User: The target is an Hpt domain-containing protein from Acidobacterium.

Target sequence: MALDDEKLATIQIKLDAIWKASKPALLERLATLESSCGEWLDHPENEDARQTAHDAAHKLAGVLGTFGLARGSQIASEIERIVSTPGHEPLPQMPHLLAELREMIVVKQ

Starting nanobody, numbered sequentially along the chain: QVQLQESGGGLVQPGGSLRLSCAASGSISRINAMGWYRQAPGKQREQVATITSKGRTYYADSVKGRFTISRDNAKNTVYLQMNSLKPEDTAVYYCNAWALLRSGRYVNSWGQGTQVTVSS

The two are predicted to dock like this:
Amino acid sequence: MALDDEKLATIQIKLDAIWKASKPALLERLATLESSCGEWLDHPENEDARQTAHDAAHKLAGVLGTFGLARGSQIASEIERIVSTPGHEPLPQMPHLLAELREMIVVKQ
Amino acid sequence: QVQLQESGGGLVQPGGSLRLSCAASGSISRINAMGWYRQAPGKQREQVATITSKGRTYYADSVKGRFTISRDNAKNTVYLQMNSLKPEDTAVYYCNAWALLRSGRYVNSWGQGTQVTVSS
């Protein structure tokens, strides 16, 4: 019991340090997602913007759960799903999803 | 920086109508989407209606057929025509804009909110 608690506390300290070191790069990826989604929303024919958004959303979805941001990972996966189909028009809901995602990443210390 | 100025809220009887307006200003290169969200007491903020720069619209199911969003791109202004209002439409309505600033950054900006009250 005490050894299991001490191990969990040590793991949490290491995860917190990894988060602090990773947060700047995650915020840059979020900015890339935001700008590419904004371009795609206005210009649905812009395949480079769609692909950039897809890659950024995919990578965020894959990593945010690791830092305890399960809801953030869900939102990134939803954005990834929206941007994954070539030729489909962007959904007007995307600004709402992006705003919620930013809040979750920014608020976590 | 984007400033959003809302107007048009108020008190109305069930079945009545209101028209909300929201004008965006600031160092804006373009506005990709504008819209309206609402928050009733004790509830989470929900998206009501959104219109993109190309005129694509989204409406929450609870307002389809009753609310109409429109946009005047020359004035950077969005409107929400709310017809057949019901007591459950009572909420603070927030304007929202997703914009590219002249600095090259995208921002999600919010108005201060306007109260809509539908009294039975």

Expert: Every structure and outcome here comes from computational prediction, with nothing measured in an assay.

User: What does N32R+R56I+W98R do to the nanobody in the first round?

Expert: Predicted binding is reduced. Originally, the binder's Asn32 in CDR1 hydrogen-bonds to target Asp42 and the Gly38 backbone, Arg56 in CDR2 forms a salt bridge with target Glu89, and Trp98 in CDR3 rests against target Glu34, Pro95 and Leu98. The variant has no reliable pose, though a charge probably suits that largely nonpolar Trp98 site poorly.

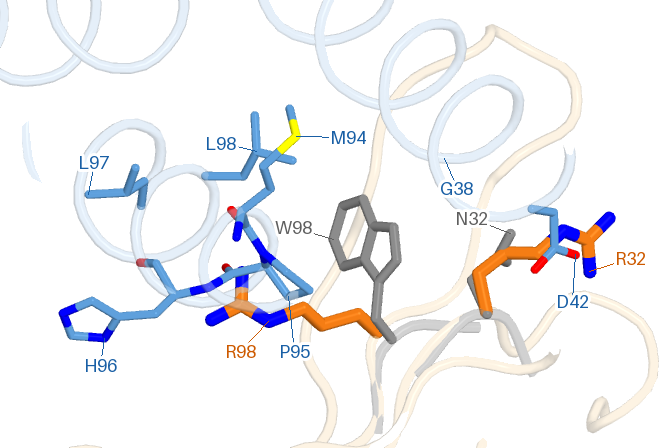
W98R and N32R overlaid on the earlier pose, with old side chains gray, new ones orange, and target residues including Gly38, Asp42 and Pro95 blue. In every panel, a dashed line is a polar contact in that particular model; the text counts only contacts that most of the models share.

User: What about N32L+R56N+W98F?

Expert: Predicted binding is unchanged, so the starting design stays. Binder Leu32 and Phe98 both reach target Leu41, but the hydrogen bonds from position 32 and the salt bridge from 56 disappear. New nonpolar packing may offset the polar losses.

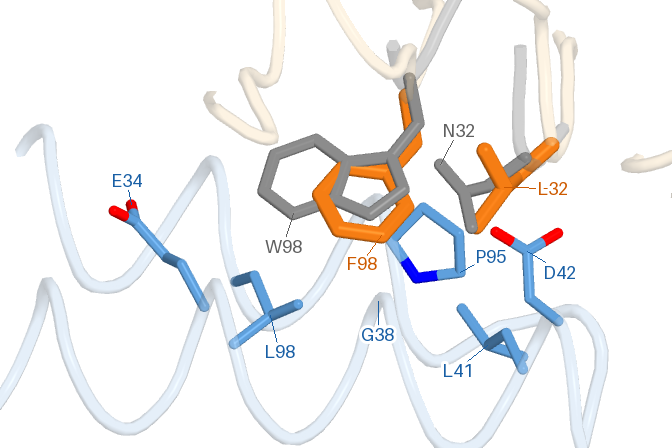
W98F and N32L beside target Gly38, Leu41, Asp42 and Pro95.

User: And A33D+W98H+N108F?

Expert: This is predicted to destabilize the complex. Binder Ala33 originally grazes target Leu41 and Pro95, while Asn108 hydrogen-bonds to that proline's backbone. The variant cannot be placed confidently. A charge at 33 or a smaller, polar ring at 98 could be responsible, but neither is isolated.

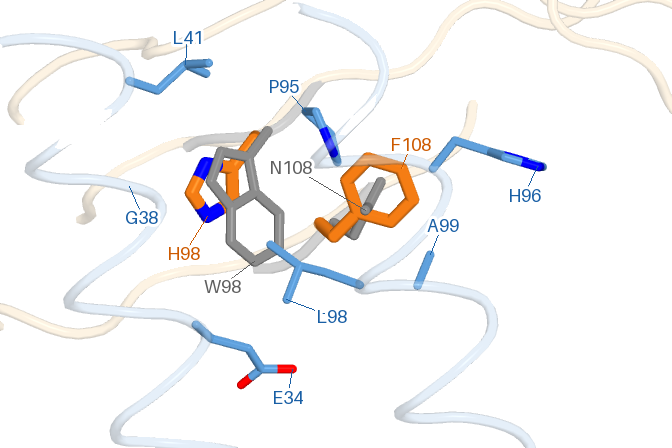
W98H and N108F overlaid on the earlier pose near target Leu41, Pro95 and Ala99.

User: How does N32F+R56G+Y58E fare?

Expert: The modelled interaction stays about the same. Binder Phe32 lies against target Gly38 and Asp42 without the old hydrogen bonds, and Gly56 gives up the salt bridge. Glu58 adds a hydrogen bond to the target's Gln93 backbone, perhaps compensating.

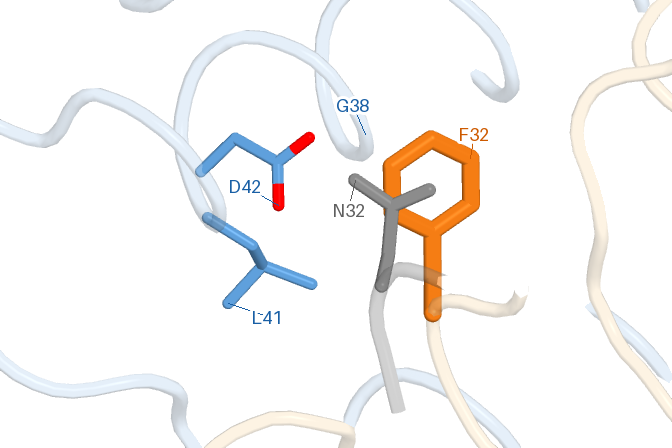
N32F with target Gly38, Leu41 and Asp42.

User: What happens with N32H+Y58H+W98N?

Expert: The modelled interaction gets weaker. Binder Tyr58, which covers target Pro92 and Gln93, changes along with Asn32 and Trp98. No dependable pose emerges, but a small, polar Asn98 seems unlikely to replace tryptophan's broad packing surface.

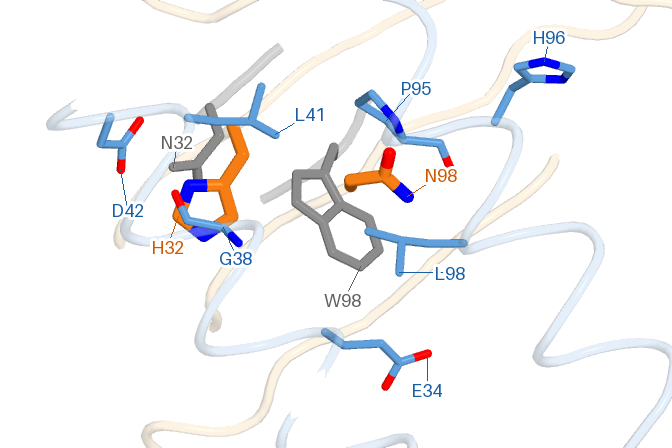
N32H and W98N near target Gly38, Asp42, Pro95 and Leu98.

User: And S53V+Y58L+Y106R?

Expert: These substitutions are expected to hurt. In the starting design, binder Ser53 hydrogen-bonds to target Asp42, and Tyr106 leans on target Ser35 and Gly38. Valine lacks serine's hydroxyl and two aromatic rings go too, but without a trustworthy pose the cause stays open.

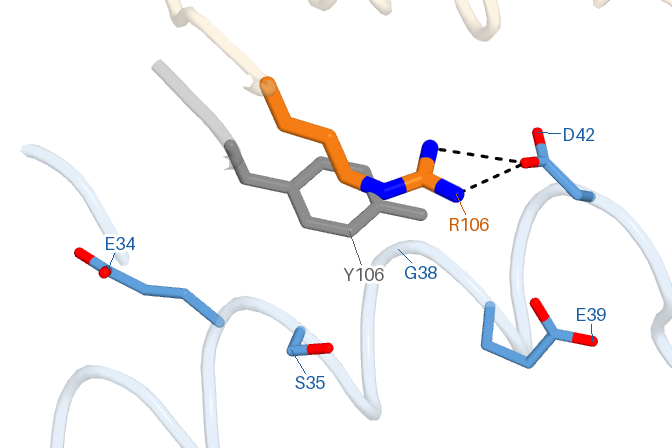
Y106R near target Ser35, Gly38 and Glu39.

User: What does K54R+Y58G+N108F do?

Expert: Predicted binding is greatly improved, making this the best design so far. Binder Lys54 only brushes target Asp42 and His43, whereas Arg54 packs against both and hydrogen-bonds to the histidine. In CDR3, Phe108 trades a hydrogen bond for packing across target Pro95, His96 and Ala99, a helical surface that plausibly suits a ring. Binder Gly58 loses most of tyrosine's contact. All three carry forward, with their separate contributions unresolved.

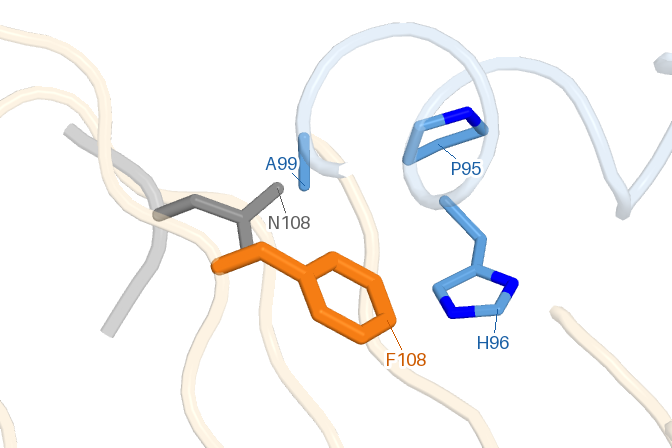
N108F with target Pro95, His96 and Ala99.

User: From that design, what about R54H+G58W+W98R?

Expert: The modelled interaction gets much weaker, with no reliable pose. The binder gives up Arg54, its link to target His43, and Trp98, which here also touches target Gly38 and Leu41. As in the first round, arginine at 98 is a suspect.

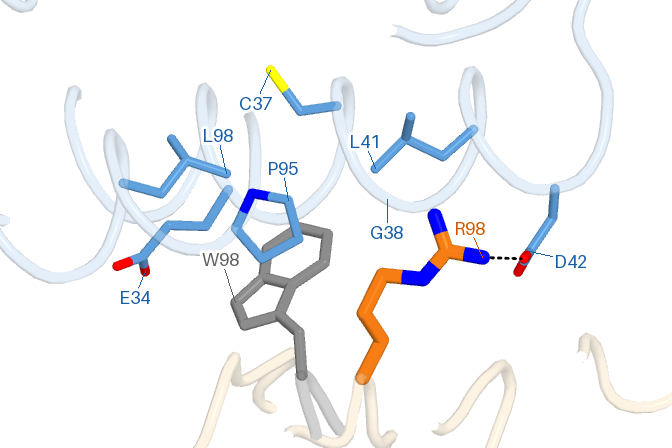
W98R among target Glu34, Gly38, Leu41 and Leu98.

User: And T50M+R56Y+W98K?

Expert: This is predicted to diminish binding sharply. Beforehand, binder Thr50 touches target Pro92, and Arg56 reaches target Pro44, Pro90 and the His88 backbone. The new contacts are uncertain, but the result fits the idea that binder position 98 tolerates charge poorly.

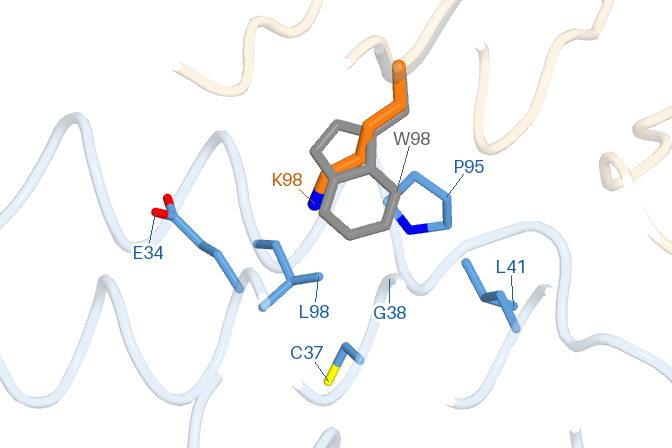
W98K overlaid on the earlier pose beside target Glu34, Leu41, Pro95 and Leu98.

User: What does Y106H do alone?

Expert: It leaves predicted binding unchanged and is not kept. Binder Tyr106 contacts target Glu34 and Ser35, while histidine retains only Glu34, suggesting that the serine contact matters little here.

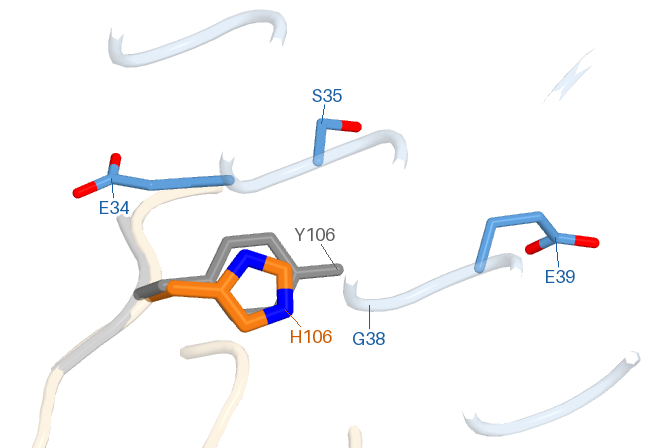
Y106H with target Glu34, Ser35, Gly38 and Glu39.

User: And N32E alone?

Expert: It is predicted to boost binding and joins the best design so far. Binder Asn32 by now only skims target Gly38 and Asp42. Glu32 settles against that glycine, although its negative charge sits near the aspartate's. Elsewhere, binder Ala33 gains contact with target Pro95, and Thr50 with target Leu91 and the Pro92 backbone. Those adjustments may outweigh the repulsion, since the local contacts alone explain the gain poorly.

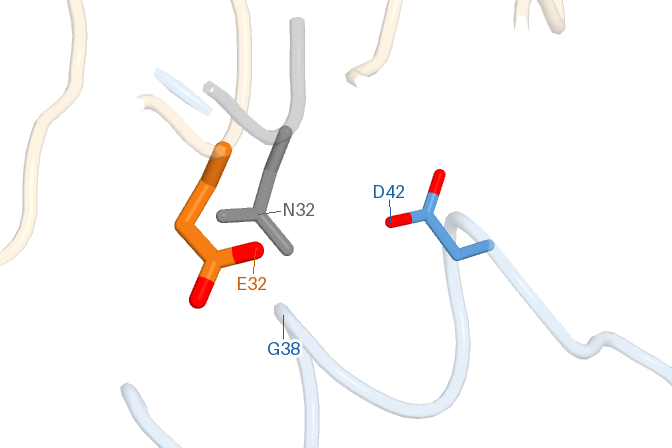
N32E beside target Gly38 and Asp42.

User: What comes of W98F+L100K+Y106H?

Expert: The set is predicted to stabilize the complex, and all three carry forward. The pose shifts, and binder Phe98 picks up target Leu41 in place of Pro95. Lys100 forms a salt bridge with target Glu39, where leucine had no steady contact, and His106 spreads along target Glu34, Ser35, Gly38 and Glu39. Binder Arg30 also gains salt bridges to target Glu39 and Asp42. Better charge pairing with this acidic helix is a plausible reason, though no single substitution can take the credit.

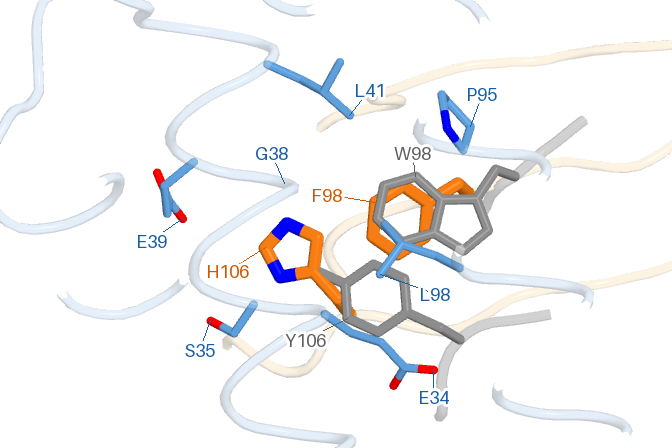
W98F and Y106H with target Glu34, Ser35, Glu39 and Leu41.

User: How about E32D+S53R+H106R?

Expert: Predicted binding is reduced. Binder Arg53 replaces a hydrogen bond to target Asp42 with a salt bridge, and Arg106 pairs with target Glu39 while losing Glu34. Binder Asp32 still touches target Gly38. These contacts look favorable and do not explain the decline, so extra salt bridges are no guarantee.

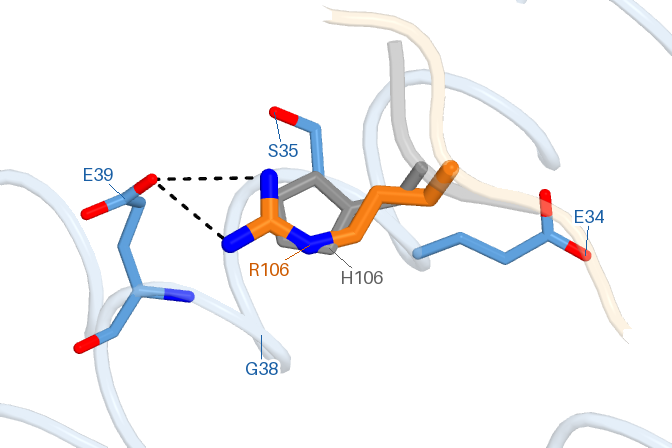
H106R near target Glu34, Ser35, Gly38 and Glu39.

User: What does E32H do?

Expert: The modelled interaction holds steady, and the binder keeps Glu32. Histidine removes the like charge near target Glu39 and Asp42 and hydrogen-bonds to Asp42 and the Gly38 backbone, while binder His106 loses its touch on that glycine. Position 32 appears to accept quite different chemistry.

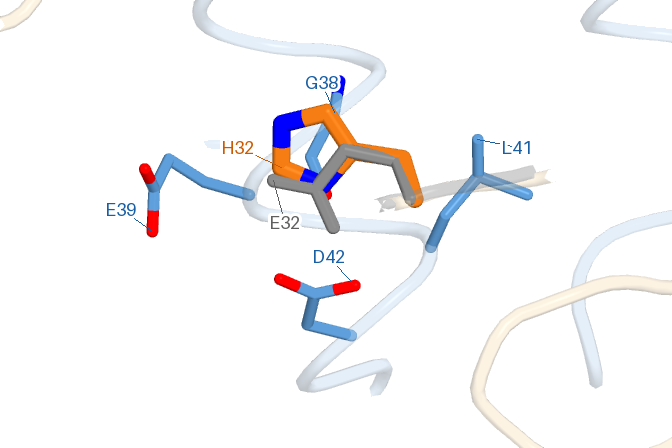
E32H with target Gly38, Glu39, Leu41 and Asp42.

User: And F108V?

Expert: This substitution is expected to hurt. Binder Phe108 spans target Glu34, Pro95, Leu98 and Ala99, but valine reaches only Ala99. Because the change is isolated, it shows that this position matters in the model, probably because a large side chain is needed to bridge the two target helices.

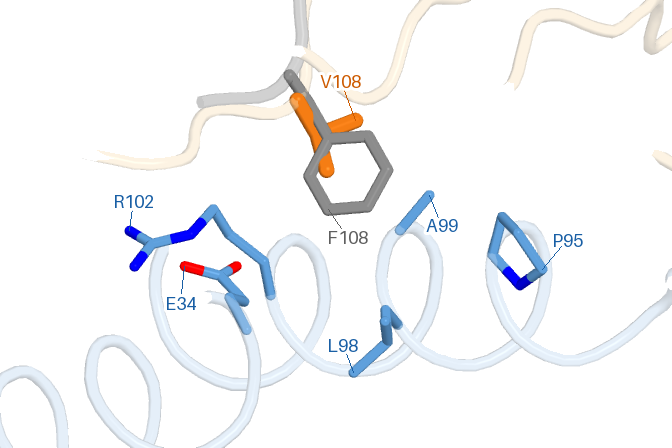
F108V among target Glu34, Pro95, Leu98 and Ala99.

User: What about restoring starting residues with E32N+H106Y+F108N?

Expert: The modelled interaction gets weaker. Binder Asn32 recovers its hydrogen bonds and Tyr106 keeps most of histidine's contacts, but Asn108 touches only target Ala99. The resemblance to valine points to the lost ring, though undoing Glu32 may contribute.

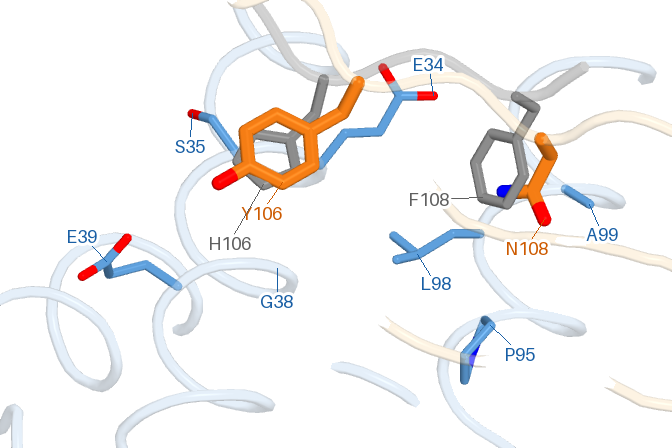
H106Y and F108N near target Glu34, Ser35, Pro95 and Ala99.

User: How does S53Y+F98I+F108L fare?

Expert: It is predicted to destabilize the complex severely, and no convincing pose remains. The binder loses Ser53, its hydrogen-bond partner for target Asp42, and both rings that meet target Glu34 and Leu98. Aliphatic replacements may fit that surface poorly, or Tyr53 may be too bulky.

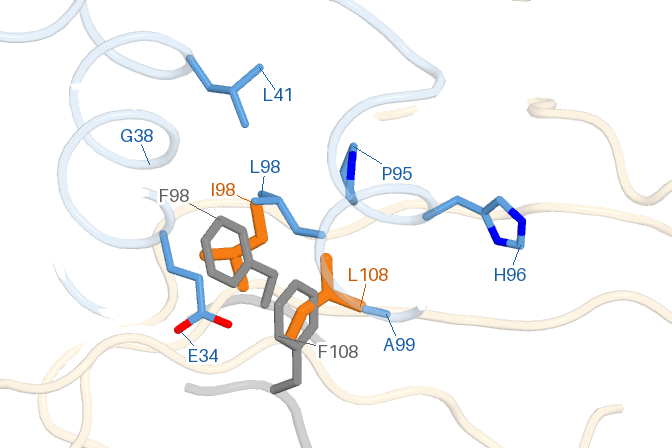
F108L and F98I with target Leu41, Pro95, Leu98 and Ala99.

User: And E32L+R56N+F108D?

Expert: Predicted binding is greatly reduced, and the variant cannot be placed reliably. Binder Arg56 had been paired with target Glu89, but Leu32 and Asn56 both appear in the neutral second round. Suspicion therefore falls on Asp108, which would put a negative charge near target Glu34 and the nonpolar patch that phenylalanine covers.

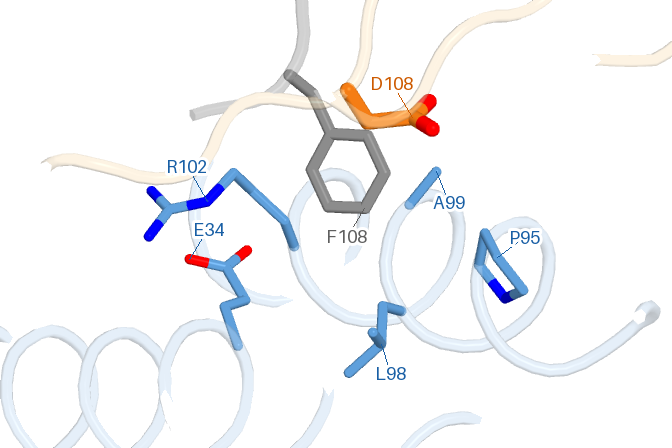
F108D beside target Glu34, Pro95, Leu98 and Ala99.

User: What does T57V+G58L+H106I do?

Expert: It is predicted to diminish binding substantially. Binder position 57 still only grazes target Pro92, while Leu58 adds packing against target Pro92 and Gln93. Ile106 loses target Gly38 and Glu39, and the binder's framework Arg45 loses its salt bridge to target Glu103. Those losses may contribute, but do not clearly account for so large a drop.

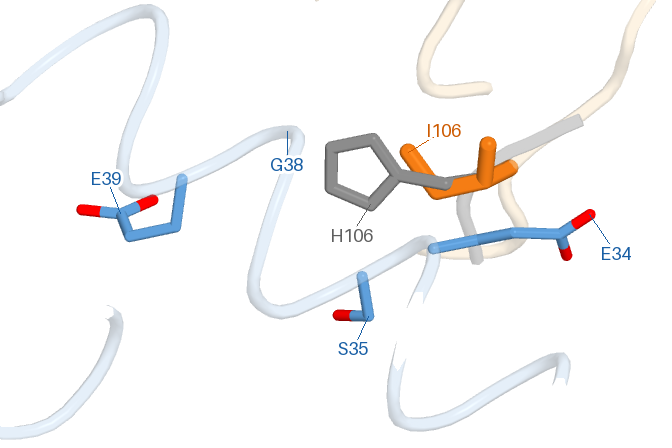
H106I with target Glu34, Ser35, Gly38 and Glu39.

User: Which design is best overall, and what does this target want from a binder?

Expert: The best is the design from round twelve, carrying N32E+K54R+Y58G+W98F+L100K+Y106H+N108F. Its predicted binding is greatly improved over the start, and its interface is modelled confidently.

Final sequence: QVQLQESGGGLVQPGGSLRLSCAASGSISRIEAMGWYRQAPGKQREQVATITSRGRTGYADSVKGRFTISRDNAKNTVYLQMNSLKPEDTAVYYCNAFAKLRSGRHVFSWGQGTQVTVSS

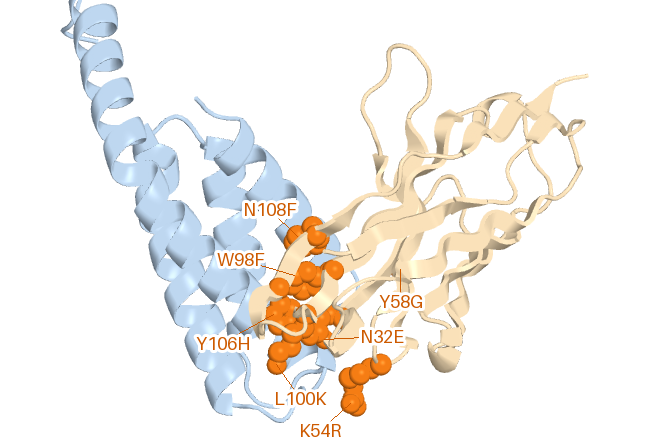
The whole final complex, with the target pale blue, the binder pale orange and side chains that differ from the start as orange spheres.

The predictions favor an aromatic center in CDR3, set against the target helices that bear Glu34, Gly38 and Leu41 on one side and Pro95, Leu98 and Ala99 on the other. Binder Phe108 has the most direct support. Position 98 appears to need phenylalanine or tryptophan, although it only ever changes alongside other residues. Histidine or tyrosine serves at 106.

Around that center, the favored design meets the target's acids with polar and positive side chains. Binder Arg30 and Lys100 pair with target Glu39, Arg30 and Ser53 with target Asp42, Arg54 and Arg56 with target Glu89, and Arg45 with target Glu103. The binder's framework Tyr37 and Gln47 hold target His96. At binder position 32, glutamate and histidine do about equally well.

The predictions argue against shrinking Phe108 and, less directly, against charged, small polar or aliphatic residues at 98 or 108. Bulky replacements for Ser53 or Gly58 occur only in combinations with weaker predicted binding. Adding arginines simply because the target is acidic is not reliably expected to help.